# A minibinder against a SAM-dependent methyltransferase

The target, a SAM-dependent methyltransferase from Betaproteobacteria: MSDRSQESAFRSPQGEGARNNDLPFSPAAERNQQPILEVLRVVLPSQGTALEIAAGTGQHAVHFAAGLPAWSWQPTDQEPAMLPVIDARVREAGLGNVRAAQRLDVLSPTWPSEGPGFDAPFDAIFCANMLHISPWATCAALMQGASRHLGSEGVMITYGPYLEDHVPTSEGNLRFNDSLRATHPEWGIRRLEAVAEQAAVVGLQLKARHAMPANNLLLVWSRAGQAAREGTY

The starting design, a helical minibinder of 77 residues: MREYDRKMAEIEELAELLRERAPGDPEQQEAANDYLEFMDGVSTVFLGGHPKAALEQLQEIIDQLKEVIAEVEAANA

Modelled complex:
């Protein structure tokens, strides 16, 4: 019998038909996408091209591209199975400013990991929730790749939980950190100061720190010596 | 996925219940928020390709919230 929902009639970006929808869904991305977008609008110029690393389900790519219509968005993920998920979600949203998803593992010697190379530097690189669920080596690789692919005025934006030497960590994130380390010994919530040391190795510096819901941070990284940015840390 | 969603919803309900059973107790109000933050972090483990580990951690949150609520209810009796 027809599932009254008629998949075509309910393939909307709202995801209300999630039980009958074949696309994976991230509740975290659903909750944080609007707060993140509000900060992106403040810290990013009016137009540009963005690379998204670890785009996952594509929910951020869709939300940010819709909220930044003068931006071109290049989503990527290291998991090949996620690329068609991202593309399907973009297609369902009807967006014209999102490029086809490409495979990118930050540990690969070149970016992207497969397919045609990028044709120009990026004005922004966005990476949410990768550093704490990957080995520490991915931090250095992210910084090295960002240094290679950012334009001269470009910024990298990382989002997620961080430890800070002089800022108390919520009990929720302390419990989460314990669970991460129990799952994989190389995982864990990273110290902001250690991440900043890795950025400095490649000539990047922390330019701005935005406190976000759920004891997360949005961090803006720029090339060292870049002056006169709003939201300077 | 369905089990994941059910556990997330149960945690939200238990956190709200804790707030209701410990009115005017700032430590328990903060504990409820801390469990919701822990749950939010676990959702990134699910998306990172580790759904079994994420489900186990959500169940741990459920169990801990139930224990805290039971302690609060015993103290109120």

The target site combines a helical stretch, including R175, F176 and S179, with a helix bearing P27 and R31 and loop residues such as S26, T57, N129 and W187. The binder lays its second helix across this surface, with further contacts from its first and third helices and a loop.

All structures here are predictions, and every binding outcome is computed from their interfaces rather than measured. Each candidate is built from, and compared with, the baseline, meaning the best design so far.

## G41N

Binder G41, in the second helix, only grazes target F176. With asparagine in its place, computed binding goes down. N41 hydrogen-bonds to target N173 and rests against F176, but the binder shifts, suggesting that a side chain here disturbs how the helix sits. Glycine stays.

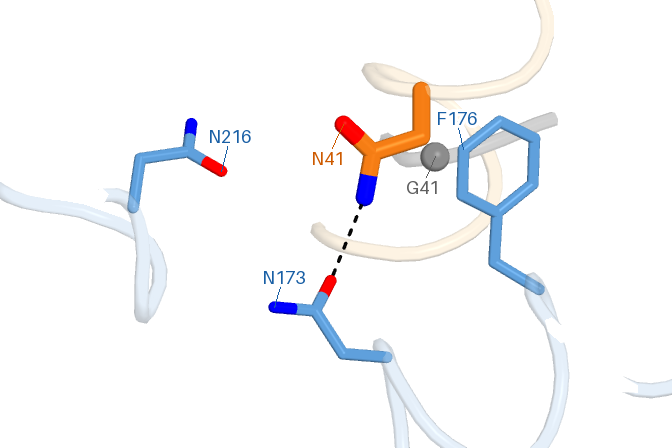
G41N beside target N173, F176 and N216, with the old side chain gray, the new one orange and target residues blue. Each close-up shows one of several predicted models, with close polar atoms joined by dashes; the description keeps to bonds found in a majority of the models.

## T44N/Q57M

Binder T44, in the second helix, touches target N129 and hydrogen-bonds to H132, while binder Q57, in the third, lies against target S179. Changing both sends computed binding sharply up.

N44 keeps the N129 contact without the hydrogen bond, and M57 reaches target L180 as well as S179. Binder V45 gains target I133 and binder E60 hydrogen-bonds to target S179, although binder Y4 leaves target P27. Methionine against leucine plausibly improves nonpolar packing, but neither change can be credited alone. Both enter the baseline.

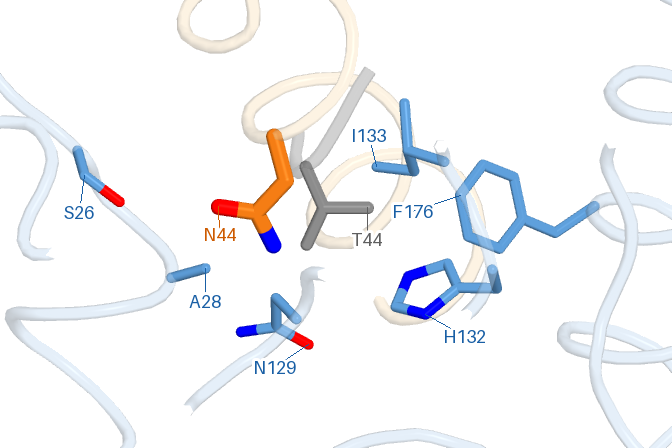
T44N among target S26, A28, N129, H132, I133 and F176.

## V45K

Binder V45 sits in the second helix against target I133, F176 and W187. Lysine makes computed binding go down steeply. In a shifted pose, K45 meets target A54 and N129 and hydrogen-bonds to the backbone of A128, while binder E37 and L47 lose target S170 and S26, respectively. A long, charged side chain probably suits this hydrophobic cluster poorly, and valine is retained.

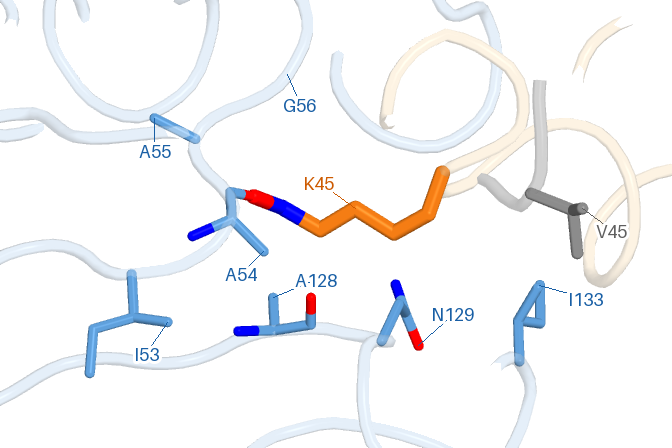
V45K near target A54, A128, N129 and I133, with the old binder laid onto the new pose.

## H50M

From the loop after the second helix, binder H50 leans on target W187. Computed binding drops a long way with methionine. M50 still touches W187, so the contacts do not explain the loss, though a flat ring may fit tryptophan better than a flexible chain does. The baseline keeps histidine.

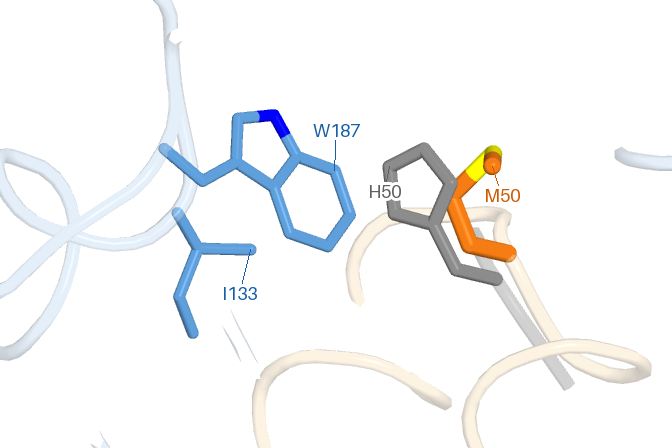
H50M beside target I133 and W187.

## L47F

Near the end of the second helix, binder L47 contacts target S26 and T57. When it becomes phenylalanine, computed binding goes up. F47 keeps those partners and adds target P24 and F25. The broader ring likely covers more of this loop, whose proline and phenylalanine offer nonpolar surface. The change is carried forward.

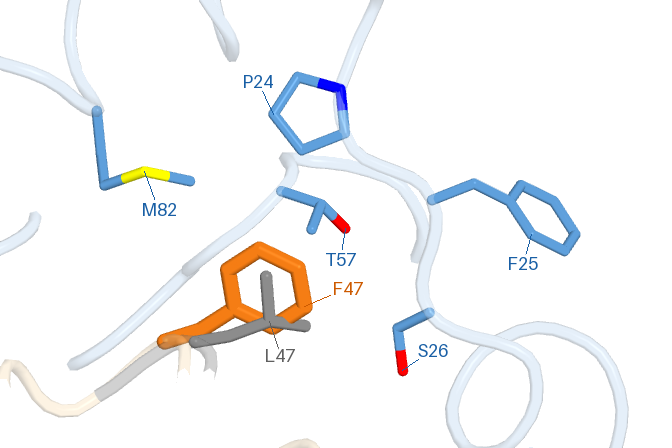
L47F with target P24, F25, S26, T57 and M82.

## F38L

Binder F38, midway along the second helix, spans target R175, F176 and S179. Leucine brings a large fall in computed binding. L38 retains R175 and F176 but not S179, and binder E60 loses its hydrogen bond to that serine. Hydrophobicity without the reach of a ring seems insufficient, and the change is discarded.

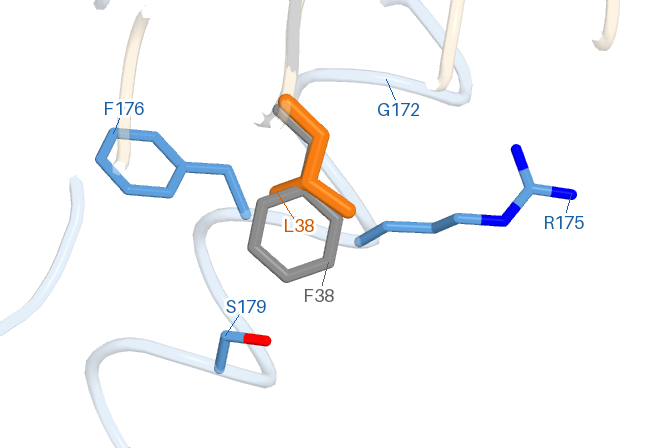
L38 replacing F38 opposite target G172, R175, F176 and S179.

## M39L

Binder M39, also in the second helix, has no lasting contact with the target. With leucine, computed binding goes down. L39 makes no steady contact either, leaving the result unexplained at the interface. Methionine remains.

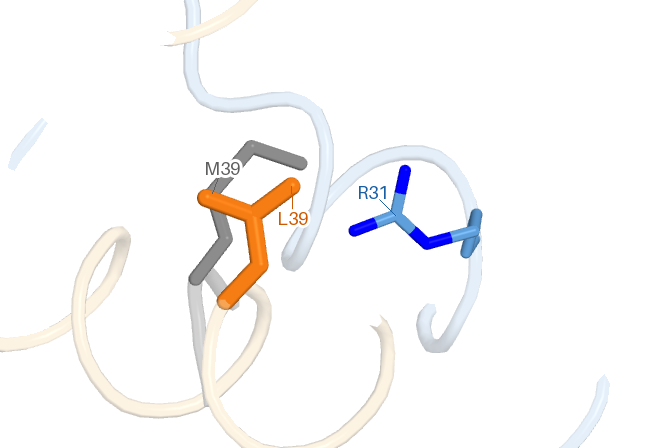
M39L with target R31.

## Y35R/V45H

In the second helix, binder Y35 lies along target R175, and binder V45 occupies the cluster of target I133, F176 and W187. This candidate's computed binding is far lower, and its placement is too uncertain to assign new contacts. Arginine might repel R175, and histidine might be too polar or bulky for the cluster, but the effects cannot be separated. Neither change is kept.

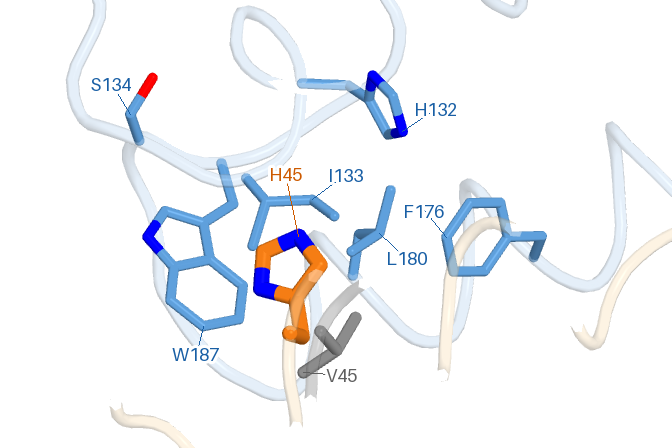
V45H near target H132, I133, F176 and W187, with the variant laid onto the earlier design's pose.

## G41Y

This candidate puts tyrosine at binder G41, which skims target F176. Computed binding goes down heavily. Y41 contacts target N173 and F176 and hydrogen-bonds to N173, N216 and the backbone of A214. However, the binder moves, its D34 leaving target E171 and G172 and its E37 losing target S170. As with asparagine, the new bonds apparently cannot repay the displacement, so glycine stays.

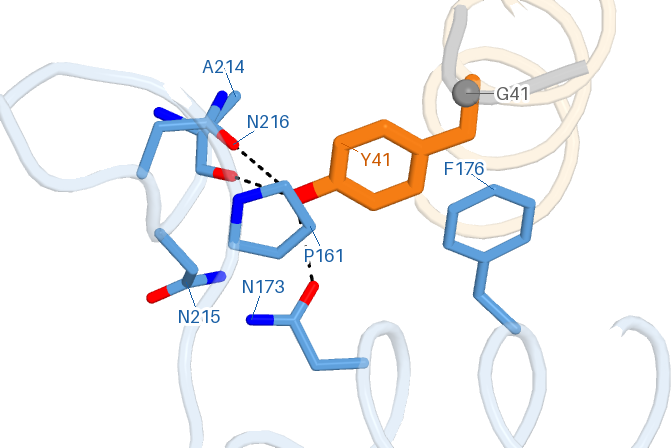
G41Y among target N173, F176, A214, N215 and N216.

## M1S

M1, at the binder's amino terminus, makes no persistent target contact. Serine here sends computed binding up. S1 also lacks a steady partner, so the contacts offer no reason for the gain. It joins the baseline.

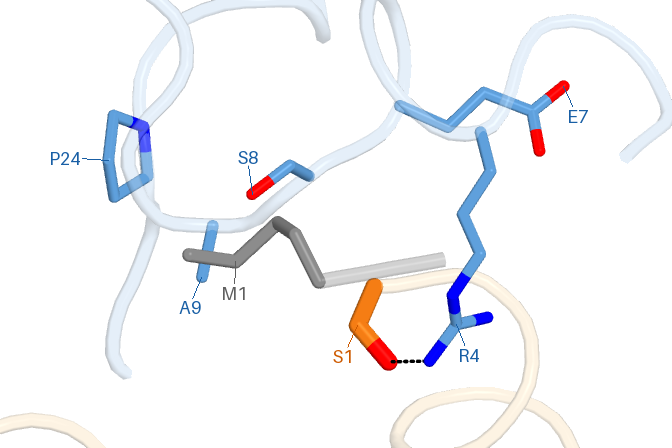
M1S with target R4, E7, S8, A9 and P24.

## F38E

Glutamate replaces the ring of binder F38, which covers target R175, F176 and S179. Computed binding declines. E38 forms a salt bridge with R175 and still touches F176, but loses S179. Binder M57 gains target F176, while binder E60 loses its bond to S179 and binder M8 leaves target P27. The charge pair seems to compensate only partly for the ring, and phenylalanine is retained.

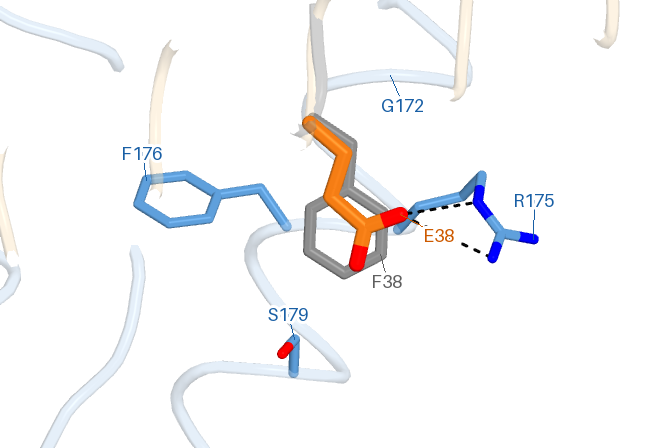
F38E facing target G172, R175, F176 and S179.

## N33T

Binder N33 lies in the second helix without a regular target partner. Threonine leaves computed binding essentially unchanged. T33 has no partner either, consistent with a position outside the interface. The baseline stands.

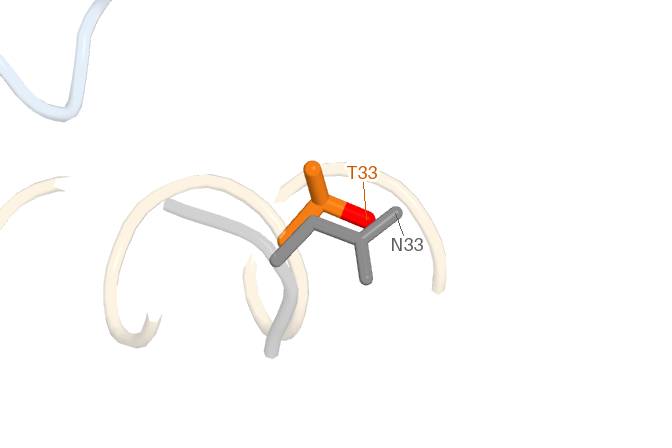
N33T, with no target residue close enough to draw.

## F38M

Here methionine takes the place of binder F38 against target R175, F176 and S179. Computed binding goes down. M38 holds R175 and F176, and binder M57 picks up F176, but target S179 loses both its contact with position 38 and its bond to binder E60. Leucine and glutamate share this pattern, which suggests that the ring helps organize the contacts around that serine. The change is set aside.

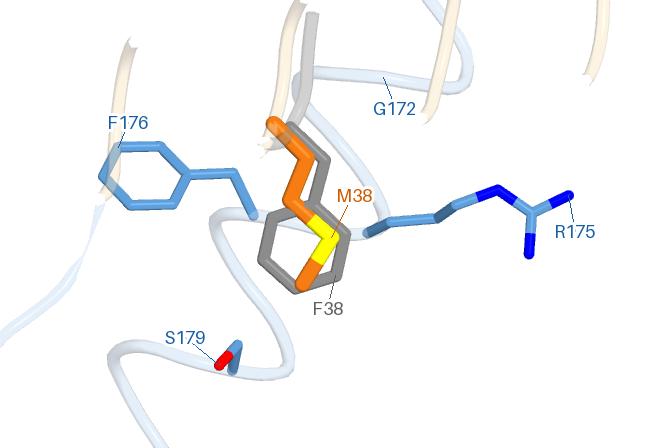
F38M alongside target G172, R175, F176 and S179.

## E37F/A53L

Binder E37, in the second helix, hydrogen-bonds to target S170 and touches A214, while binder A53, in the third, just brushes target T183. With both enlarged, computed binding falls markedly.

F37 keeps A214 but cannot form the hydrogen bond, and L53 contacts target T183 and W187. The pose shifts, and binder V42 and V45 lose target F176 as binder M57 gains it. The missing bond, the extra bulk or both could be responsible. Neither change is adopted.

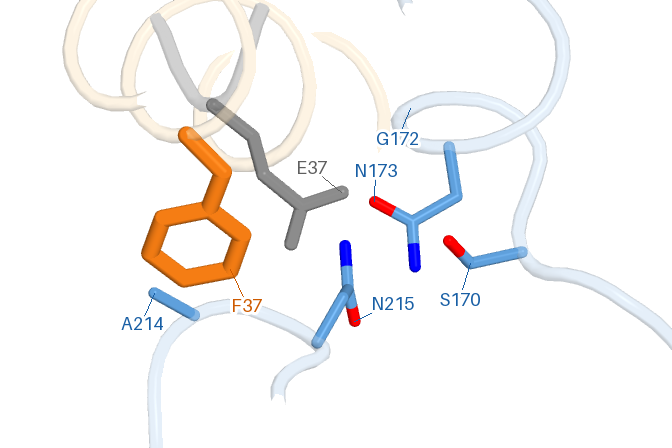
E37F near target S170, G172, N173, A214 and N215.

## D40I

Binder D40, in the second helix, forms a salt bridge with target R31. On changing it to isoleucine, computed binding goes down by a wide margin. I40 touches target A28 instead, the binder shifts, and its E37 trades the bond to target S170 for contact with N215. The salt bridge probably helps position the helix in a way that a nonpolar contact cannot. Aspartate stays.

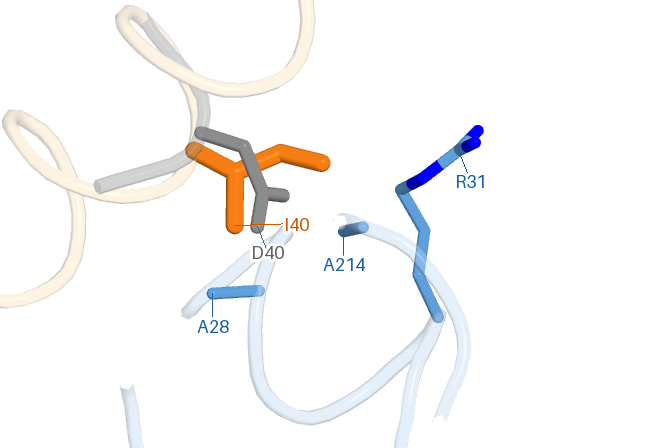
D40I beside target A28, R31 and A214.

## E13R

Binder E13 is in the first helix, with no consistent target contact. Reversing its charge with arginine keeps computed binding about level. R13 finds no partner, so charge at this distance appears to matter little. The baseline keeps glutamate.

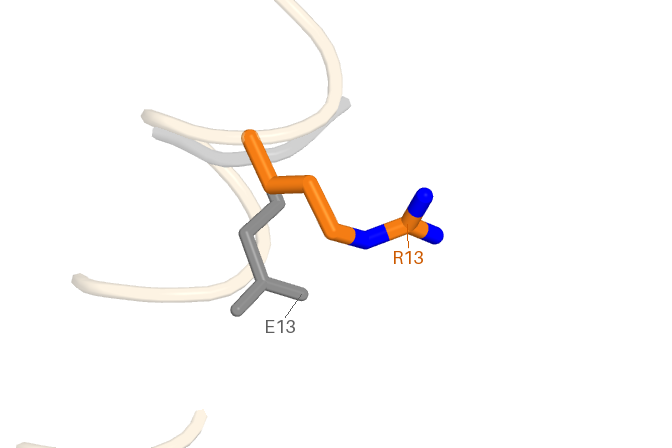
E13R, with no target residue near enough to show.

## F38Y

Tyrosine adds a hydroxyl to binder F38, the ring against target R175, F176 and S179. Computed binding holds roughly steady. Y38 preserves those contacts, touches target G172 and hydrogen-bonds to S179. Given the losses with nonaromatic residues, the ring looks like the important feature, while the new bond may only offset the hydroxyl's lost contact with water. Phenylalanine remains in the baseline.

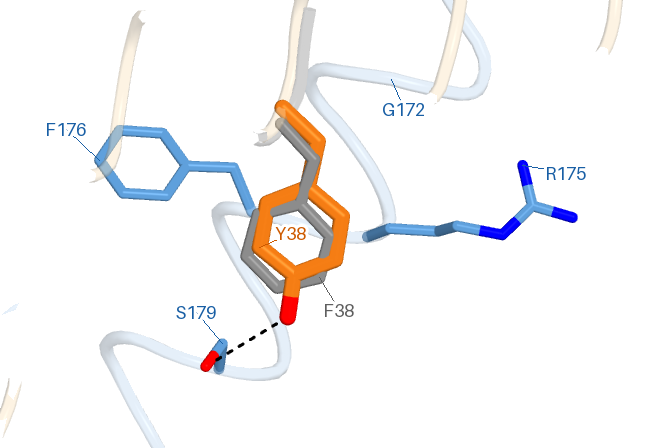
F38Y against target G172, R175, F176 and S179.

## S1N/Y35M

Binder S1 has no steady partner, whereas binder Y35 both lies against target R175 and hydrogen-bonds to it. Changing the two drives computed binding far down. N1 only grazes target P24, and M35 has no lasting contact. The pose shifts, separating binder V42 from target F176 and binder M57 from target T183. Loss of the tyrosine–arginine pairing is a plausible cause, though it is not tested alone. Both changes are dropped.

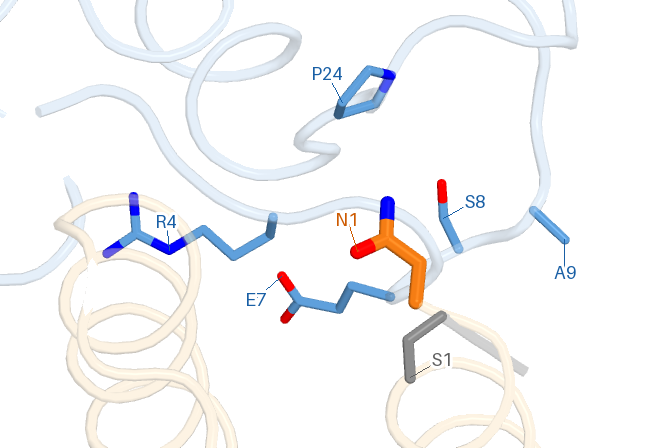
S1N with target R4, E7, S8, A9 and P24.

## The resulting design

The best design carries M1S/T44N/L47F/Q57M: SREYDRKMAEIEELAELLRERAPGDPEQQEAANDYLEFMDGVSNVFFGGHPKAALEMLQEIIDQLKEVIAEVEAANA

Its computed binding is far above that of the starting design, and its interface is predicted with confidence.

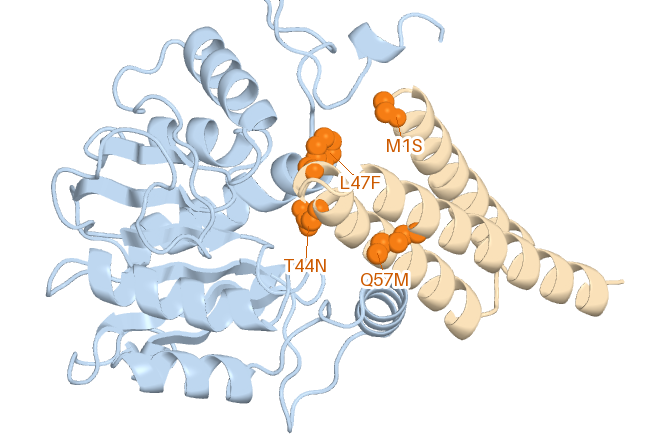
The whole final complex, with the target pale blue, the binder pale orange and side chains that differ from the start as orange spheres.

## What this target wants

The predictions favor a helix seated closely against target F176. On the binder, that means phenylalanine or tyrosine at 38 to span target R175 to S179, glycine at 41, and a compact nonpolar valine at 45 for target I133, F176 and W187. Binder 47 does better with an aromatic ring over the target's P24–S26 loop, and binder 50 with histidine than methionine beside target W187. Binder N44 and M57 are favored as a pair, facing target N129 and L180, respectively.

Polar contacts appear to hold this arrangement in place. The clearest is binder D40 with target R31. Binder Y35 with target R175, E37 with target S170 and E60 with target S179 also seem worth preserving, on less direct evidence. Binder S1 and M39 are preferred for reasons the contacts do not reveal, while positions 13 and 33 tolerate the changes tried.

The predictions argue against losing the ring at binder 38, removing the negative charge at 40, adding bulk at 41 or placing lysine at 45. New hydrogen bonds bring no computed gain here when they come with a displaced binder.